Q: The target is a pathogenicity island protein from Staphylococcus.

Target sequence: MNQQKLEILTLISYQLRKSVNDQYESYEHTVTENGKETTYQVNREQHLEEVMKWATQQLKNNFEIGE

Starting nanobody, numbered sequentially along its chain: EVQLVESGGGLVQPGGSLRLSCAASGFLSIKYSQIHWVRRAPGKGEELVARILPGDGATYYADSVKGRFTISADISKNTAYLQMNSLRVEDTAVYYCARSFTFGGVTPSIKFLDHWGQGTLVTVSS

Predicted starting complex, target first:
Amino acid sequence: MNQQKLEILTLISYQLRKSVNDQYESYEHTVTENGKETTYQVNREQHLEEVMKWATQQLKNNFEIGE
Amino acid sequence: EVQLVESGGGLVQPGGSLRLSCAASGFLSIKYSQIHWVRRAPGKGEELVARILPGDGATYYADSVKGRFTISADISKNTAYLQMNSLRVEDTAVYYCARSFTFGGVTPSIKFLDHWGQGTLVTVSS
């Protein structure tokens, strides 16, 4: 497995573990568009959904996995 | 394990310049993360000064420092920098670098960052 794939797996693992460990009732998400930041509150379900969507996309983009 | 070490603080006169460094260690390159510079002035809370996503070069600055401070990164050295020009007395603070890992364009706010350096003191005084 090449270095880049190992880095991606490590990042996915980090985000999943952090999401389990960070047990807050609400989270602040900040997105930047055209140099402008918008910060909004999300609940834990919304936060976990974003992390899981991101992780799945990383797996699809960087590995040949069946669906 | 992720470690961040700040350096470059010191005493400088108003109008002077300093360059801060934030050296990161650990398996993951800073190209996968967002590096923040946060300062804490005496009697004040934490203020985000600047941040960079080194992987794509995107930057953000607080209005209080726009045009005077420049954040940059050197991925090959795993290091981020804050060039501070035209320093003012109100820039006096302990400056920390902090690291987060983004997902899908989402950046956690300051209060959710859990990878911080020890800080470097910047004093702007005559």
């Amino acid at each position: 497995m090449n270095q880049q794939k190992l880095e991606i797996l490590t990042l996915i693992s980090y985000q999943l573990r952090k999401s389990v460990n960070d047990q807050y009732e609400s989270y602040e998400h900040t997105v930047t568009e055209n140099g402008k930041e918008t910060t909004y509150q999300v609940n834990r379900e919304q936060h976990l959904e974003e992390v899981m969507k991101w992780a799945t996309q990383q797996l699809k983009n960087n590995f040949e996995i069946g669906e | 394990e992720v470690q961040l070490v700040e350096s470059g603080g010191g005493l400088v006169q108003p109008g002077g310049s300093l360059r801060l460094s934030c050296a990161a260690s650990g398996f993951l390159s800073i190209k996968y993360s967002q590096i923040h510079w946060v300062r804490r002035a005496p009697g004040k809370g934490e203020e985000l000064v600047a941040r960079i996503l080194p992987g794509d070069g995107a930057t953000y600055y607080a209005d209080s420092v726009k045009g005077r401070f420049t954040i940059s990164a050197d991925i090959s050295k795993n290091t981020a920098y804050l060039q501070m020009n035209s320093l003012r007395v109100e820039d006096t603070a302990v400056y920390y670098c902090a690291r987060s890992f983004t997902f899908g364009g989402v950046t956690p706010s300051i209060k959710f960052l859990d990878h911080w350096g020890q800080g470097t003191l910047v004093t702007v005084s005559s």

A: All structures and effects on binding described here are computed predictions, not laboratory measurements.

Q: What happens in the first trial, with V106I and F112D in the binder's CDR3 loop?

A: Predicted binding is about the same. Isoleucine at 106 keeps valine's contact with target H29 and also reaches E50. Binder F112 lies against target Y24, Y27 and E28, whereas aspartate only grazes K18 and Y24. A gain may be offsetting a loss. The starting design remains the parent sequence, the one on which edits are made.

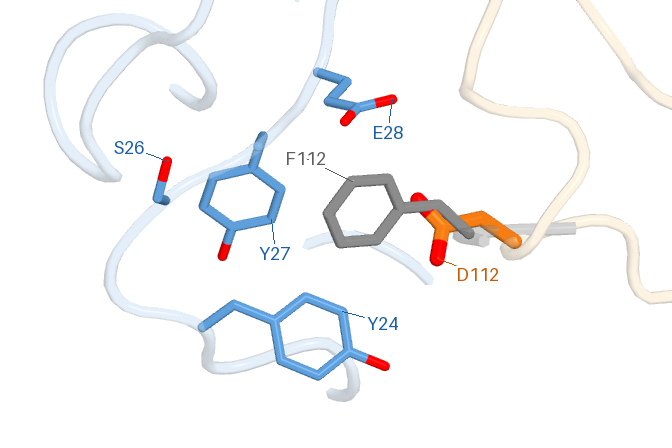
F112D beside target Y24, Y27 and E28, with the old side chain gray, the new one orange and target residues blue. The close-ups each come from a single predicted structure, whose polar contacts are dashed; the discussion ignores those that don't recur across predictions.

Q: What about S109Y with K111N, in the same loop?

A: Predicted binding is weaker, so neither is kept. Both original residues engage target E28, S109 through a hydrogen bond and K111 through a salt bridge. A bulky ring and a neutral amide may suit that acidic side chain less well, but the variant cannot be placed reliably on the target.

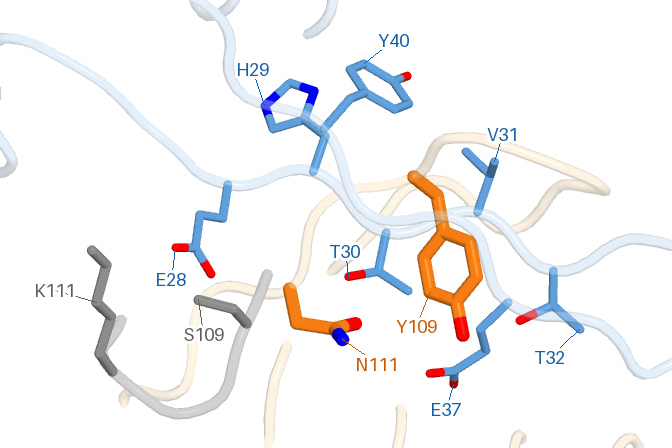
S109Y and K111N laid onto the earlier design's pose, near target E28, H29 and T30.

Q: How does G105N with F112H fare?

A: This pair gives stronger predicted binding. Binder G105 only brushes target T30 and V31, while asparagine there forms a backbone-to-backbone hydrogen bond with T32, on a target strand. Histidine at 112 keeps a ring against target Y24 and trades packing on Y27 and E28 for a backbone hydrogen bond to K18. Binder K111 loses its salt bridge. Neither edit can be credited alone, and both enter the parent sequence.

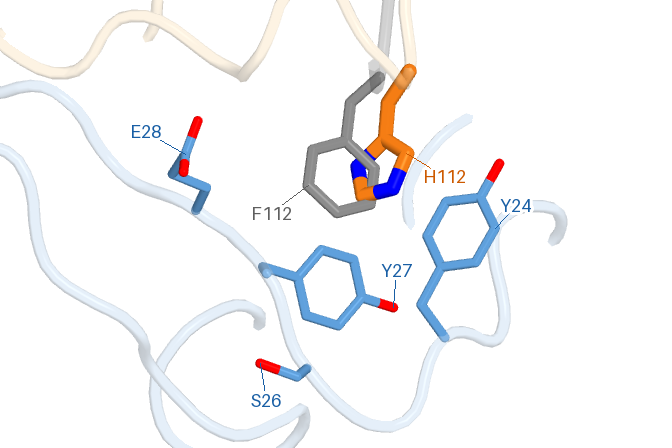
F112H with target Y24, S26, Y27 and E28.

Q: And F101R, earlier in CDR3?

A: Predicted binding becomes much weaker, and F101 stays. Its ring rests on L11 and Y14 of a target helix, and its backbone hydrogen-bonds to Q15. The arginine variant has no dependable pose; a charged group is probably a poor match for that largely nonpolar patch.

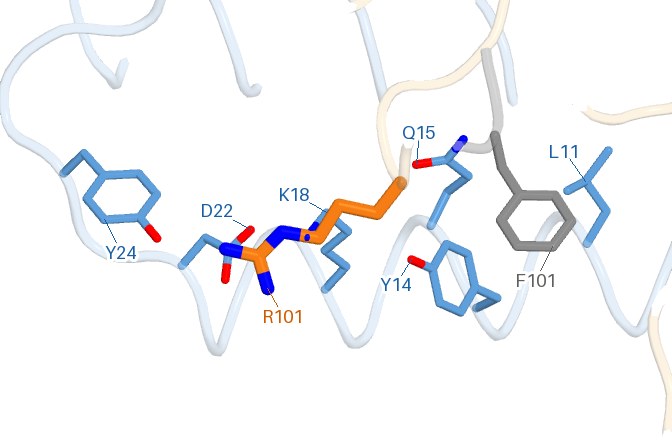
F101R laid onto the earlier design's pose, near target L11, Y14, Q15 and K18.

Q: What comes of putting in valines, F103V and H112V?

A: The result is weaker predicted binding, and both are dropped. Binder F103 nestles among target Q15, H29, H47, E50, V51 and W54, while binder H112 meets K18 and Y24. Valine may be too short at either site, though the variant's placement is too uncertain to tell.

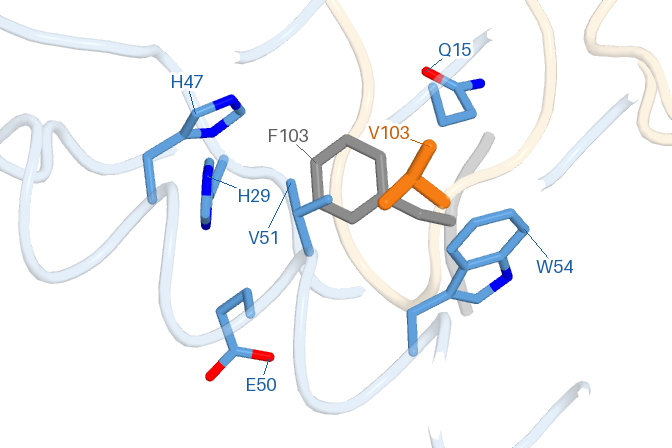
F103V among target Q15, H29, H47, E50, V51 and W54.

Q: What does F101H do?

A: It weakens predicted binding and is not kept. Histidine touches target L11 and Y14 and retains the backbone hydrogen bond to Q15, just as phenylalanine does, so the contacts do not explain the difference. Perhaps a more polar ring gains less from being buried there.

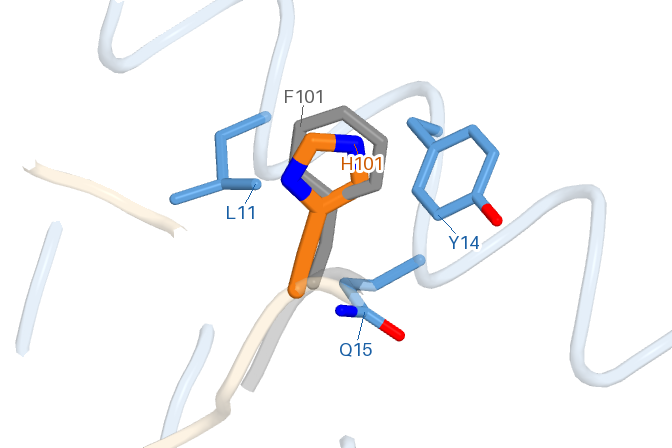
F101H against target L11, Y14 and Q15.

Q: How does the trial with F103L turn out?

A: Predicted binding is stronger, and L103 joins the parent sequence. Leucine holds on to target Q15, V51 and W54 while giving up H29, H47 and E50, and binder S109 loses its hydrogen bond to target E28. A shorter list of contacts does not itself explain a gain. One possibility is that leucine, still hydrophobic but more flexible, fits beside V51 and W54 more comfortably than a rigid ring.

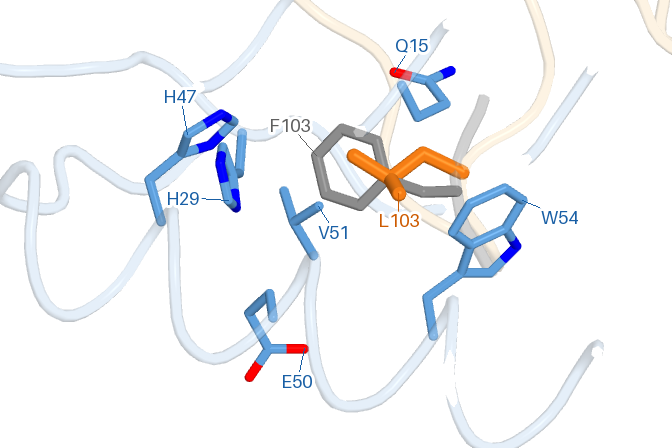
F103L with target Q15, H29, H47, E50, V51 and W54.

Q: Suppose R51I in CDR2 is paired with T107I in CDR3?

A: Much weaker predicted binding follows, and the pair is discarded. Binder R51 forms a salt bridge with target E37, whereas isoleucine finds no lasting partner. At 107, side-chain packing on target T30 replaces a backbone hydrogen bond to it. Elsewhere, binder Y60 gains contact with target T32, and binder H115 loses its hydrogen bond to target Y14. The missing salt bridge is a plausible cause, but this trial does not isolate it.

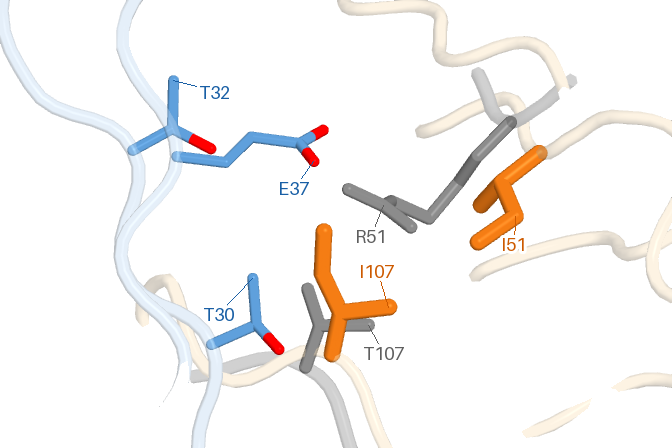
T107I and R51I with target T30, T32 and E37.

Q: What about L28Q in CDR1, together with F101V?

A: Predicted binding is far weaker, so the parent sequence stands. Binder L28 sits against target E7, T10 and L11, sharing L11 with binder F101. Making one polar and the other smaller may leave that helix face poorly covered, although no trustworthy pose emerges to show it.

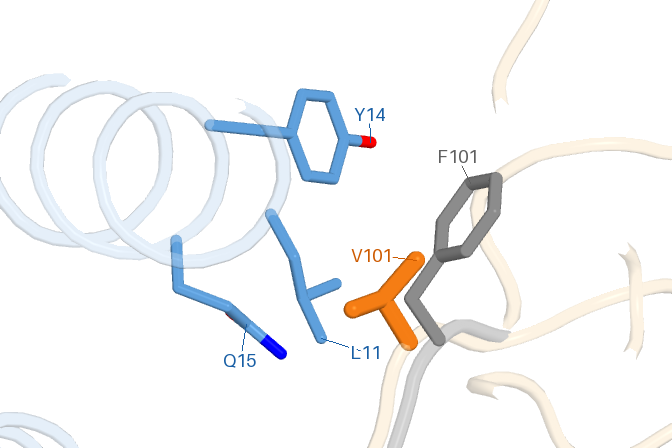
F101V beside target L11, Y14 and Q15.

Q: And Y32N, also in CDR1?

A: This edit alone makes predicted binding much weaker, and it is rejected. Tyrosine hydrogen-bonds to target E7 and lies against E7 and I8; the shorter asparagine touches L11 instead. Binder N105 and S109 gain hydrogen bonds with target T32 and E28, respectively, while binder Y60 loses contact with target E37. Those gains apparently cannot replace a side chain that combines reach, ring packing and a hydroxyl.

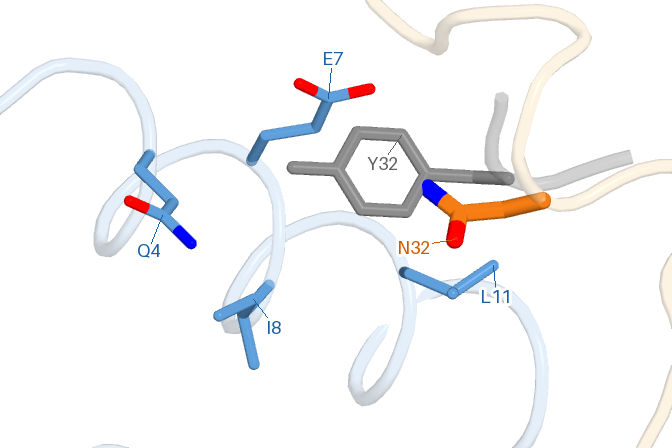
Y32N with target Q4, E7, I8 and L11.

Q: What is the effect of F27W in that loop?

A: Predicted binding comes out far weaker, so F27 is retained. The binder's phenylalanine lies along target Q3, L6, E7 and T10, but tryptophan keeps only T10. The larger ring may be unable to settle against the same stretch of the target.

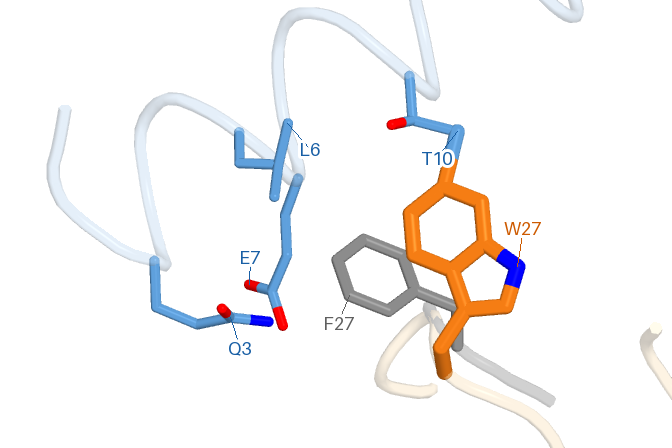
F27W alongside target Q3, L6, E7 and T10.

Q: Back in CDR3, how does L103N do?

A: It leaves predicted binding much weaker, and leucine stays. Asparagine still meets target Q15 and W54 but loses V51. The hydrogen bonds from binder Y32 to target E7 and from binder T102 to target Q15 also disappear. Since leucine and asparagine are similar in size, this suggests that the site favors nonpolar character.

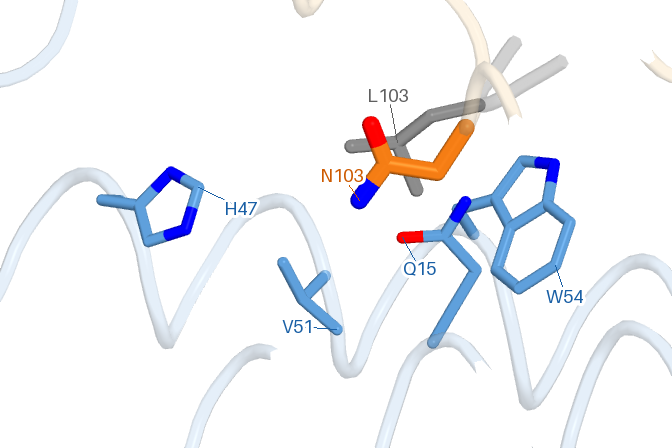
L103N among target Q15, H47, V51 and W54.

Q: And next door, T102V?

A: Predicted binding is essentially unchanged, and the parent sequence keeps threonine. Either residue makes a backbone hydrogen bond to target Q15, which is probably why swapping a side-chain hydroxyl for a methyl matters little.

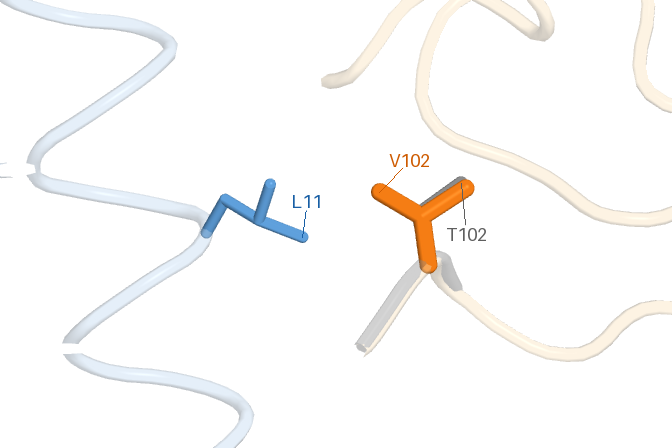
T102V near target L11.

Q: What happens with F27G and G104D?

A: Together they give far weaker predicted binding and are left behind. Glycine at 27 removes the ring that covers target Q3, L6, E7 and T10. Aspartate adds bulk and charge where binder G104 just skims target W54. Either could be responsible, and the variant's position on the target is unresolved.

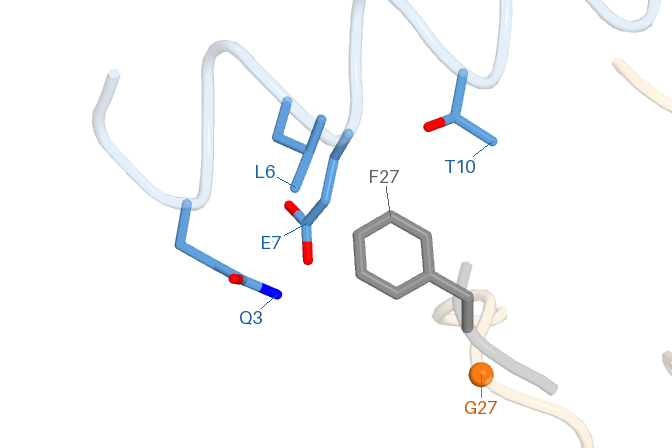
F27G laid onto the earlier design's pose, with target Q3, L6, E7 and T10.

Q: How about L28N in CDR1 with D114W in CDR3?

A: Predicted binding is much weaker here too, and neither carries forward. Binder D114 forms a salt bridge with target K18, though it also sits near the like-charged D22. Tryptophan would remove the attraction along with the repulsion, while L28N puts a polar group where leucine meets target E7, T10 and L11. Without a reliable pose, both explanations are tentative.

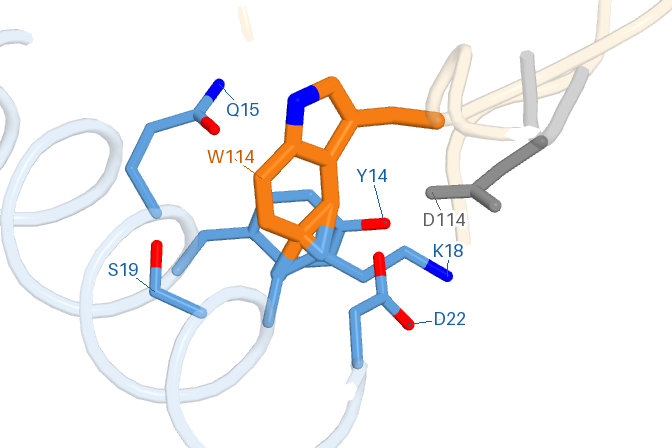
D114W with target Y14, Q15, K18 and D22.

Q: What if F101H is combined with N105P?

A: That makes predicted binding far weaker, and the parent sequence is unaltered. There, binder F101 covers target L11 and Y14, and binder N105 now rests on target V31. The variant yields no clear arrangement. F101H alone is already unfavorable, and proline may add to the cost by restricting the loop's backbone.

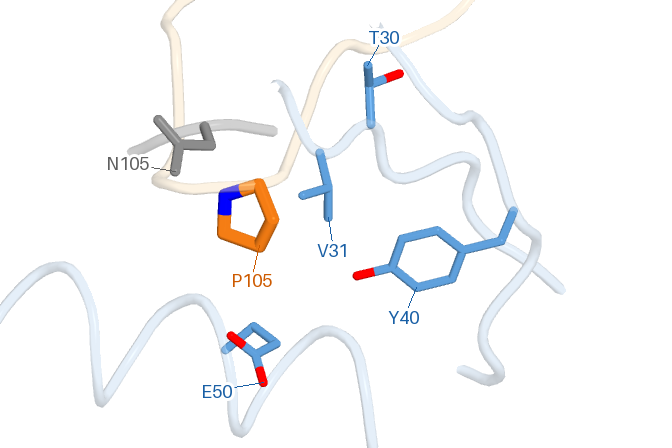
N105P near target T30, V31, Y40 and E50.

Q: What do F27Y and H112R bring?

A: They bring weaker predicted binding and are not adopted. Like tryptophan, tyrosine at binder position 27 keeps target T10 but loses Q3, L6 and E7. Binder H112 leans on target Y24, whereas arginine makes no consistent contact. Both sites lose packing, so either edit may contribute.

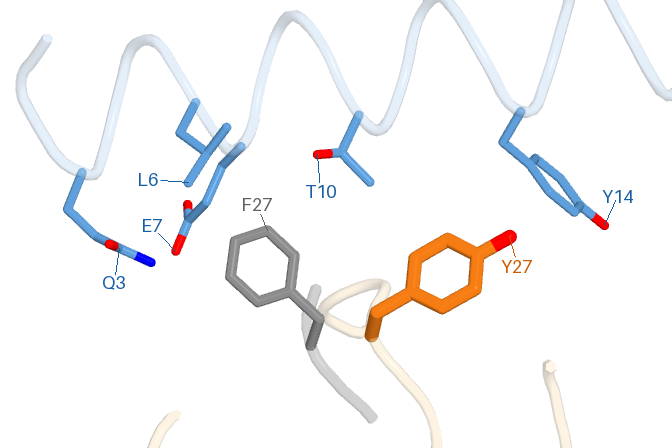
F27Y with target Q3, L6, E7, T10 and Y14.

Q: How does V106I do alongside T107I?

A: Predicted binding is stronger, and both pass into the parent sequence. Binder I106 adds target E50 to the existing contact with H29. Binder I107 keeps threonine's backbone hydrogen bond with target T30 and also packs against that residue. Isoleucine favors an extended backbone, so it plausibly adds surface while preserving the pairing with the target strand. The individual contributions are unknown, but the result points toward R51I as the likelier problem in the earlier trial with T107I.

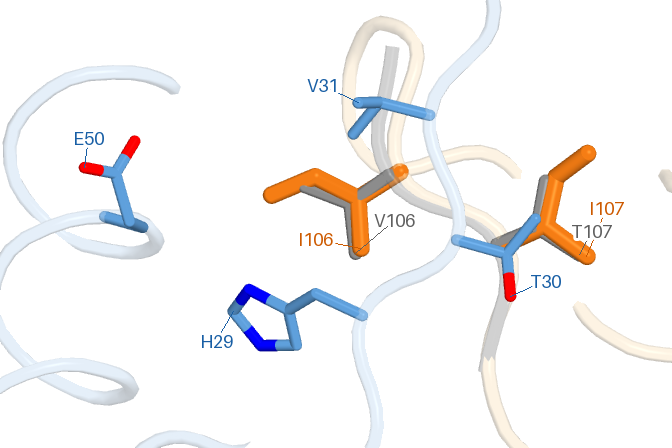
V106I and T107I beside target H29, T30, V31 and E50.

Q: And F27V with H112L?

A: Predicted binding turns much weaker, so both are set aside. Binder F27 now lies on target T10 and Y14, while valine scarcely reaches E7 and T10. Leucine at 112 preserves histidine's contact with target Y24. Binder L28 loses target E7, although binder S109 gains a backbone hydrogen bond with target E28 and binder D114 gains packing on target K18. The thinner CDR1 contact seems the likelier cause, but the edits are not separated.

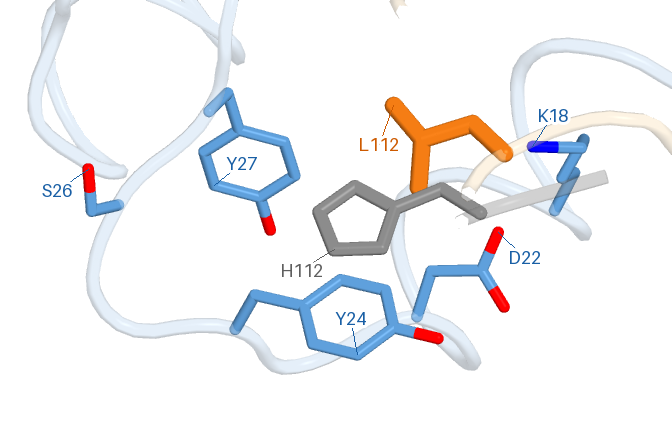
H112L with target K18, D22, Y24 and Y27.

Q: Which design is best overall?

A: It is the one carrying F103L, G105N, V106I, T107I and F112H, all in CDR3. Its predicted binding is much stronger than the starting design's, and its interface is modelled with moderate confidence.

Final sequence: EVQLVESGGGLVQPGGSLRLSCAASGFLSIKYSQIHWVRRAPGKGEELVARILPGDGATYYADSVKGRFTISADISKNTAYLQMNSLRVEDTAVYYCARSFTLGNIIPSIKHLDHWGQGTLVTVSS

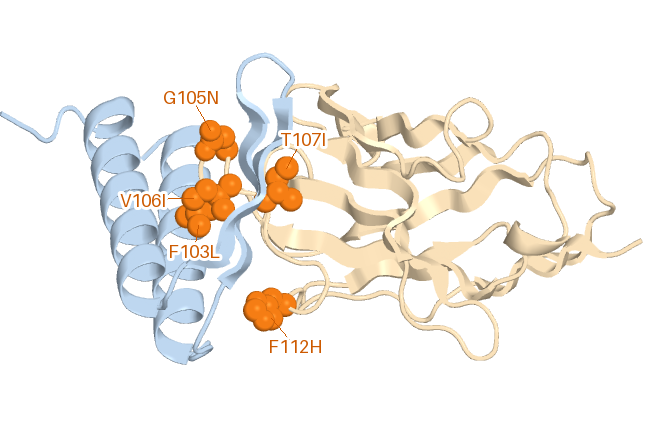
The whole final complex, with the target pale blue, the binder pale orange and side chains that differ from the start as orange spheres.

Q: What does this target want from a binder?

A: The predictions favor nonpolar and aromatic cover along the target helix from E7 to Q15. Binder F27, L28 and F101 supply it, with Y32 adding a hydrogen bond to target E7. Phenylalanine is preferred at both 27 and 101, even over the other rings tried. Beside target V51 and W54, binder position 103 does best with a medium-sized hydrophobic side chain, leucine.

Along the target strand, the predictions favor backbone pairing with T30 and isoleucines at binder 106 and 107. Binder N105 and H112 are favored as a pair, ending up against target V31 and Y24. The best design also keeps salt bridges from binder R51 to target E37 and from binder D114 to target K18, although neither is tested alone. Binder position 102 accepts threonine or valine.

They argue against polar or charged side chains at binder 101 and 103, a short amide in place of Y32, and enlarging the ring at 27. Paired edits suggest, with less certainty, also avoiding small residues at 27, polar ones at 28 and proline at 105.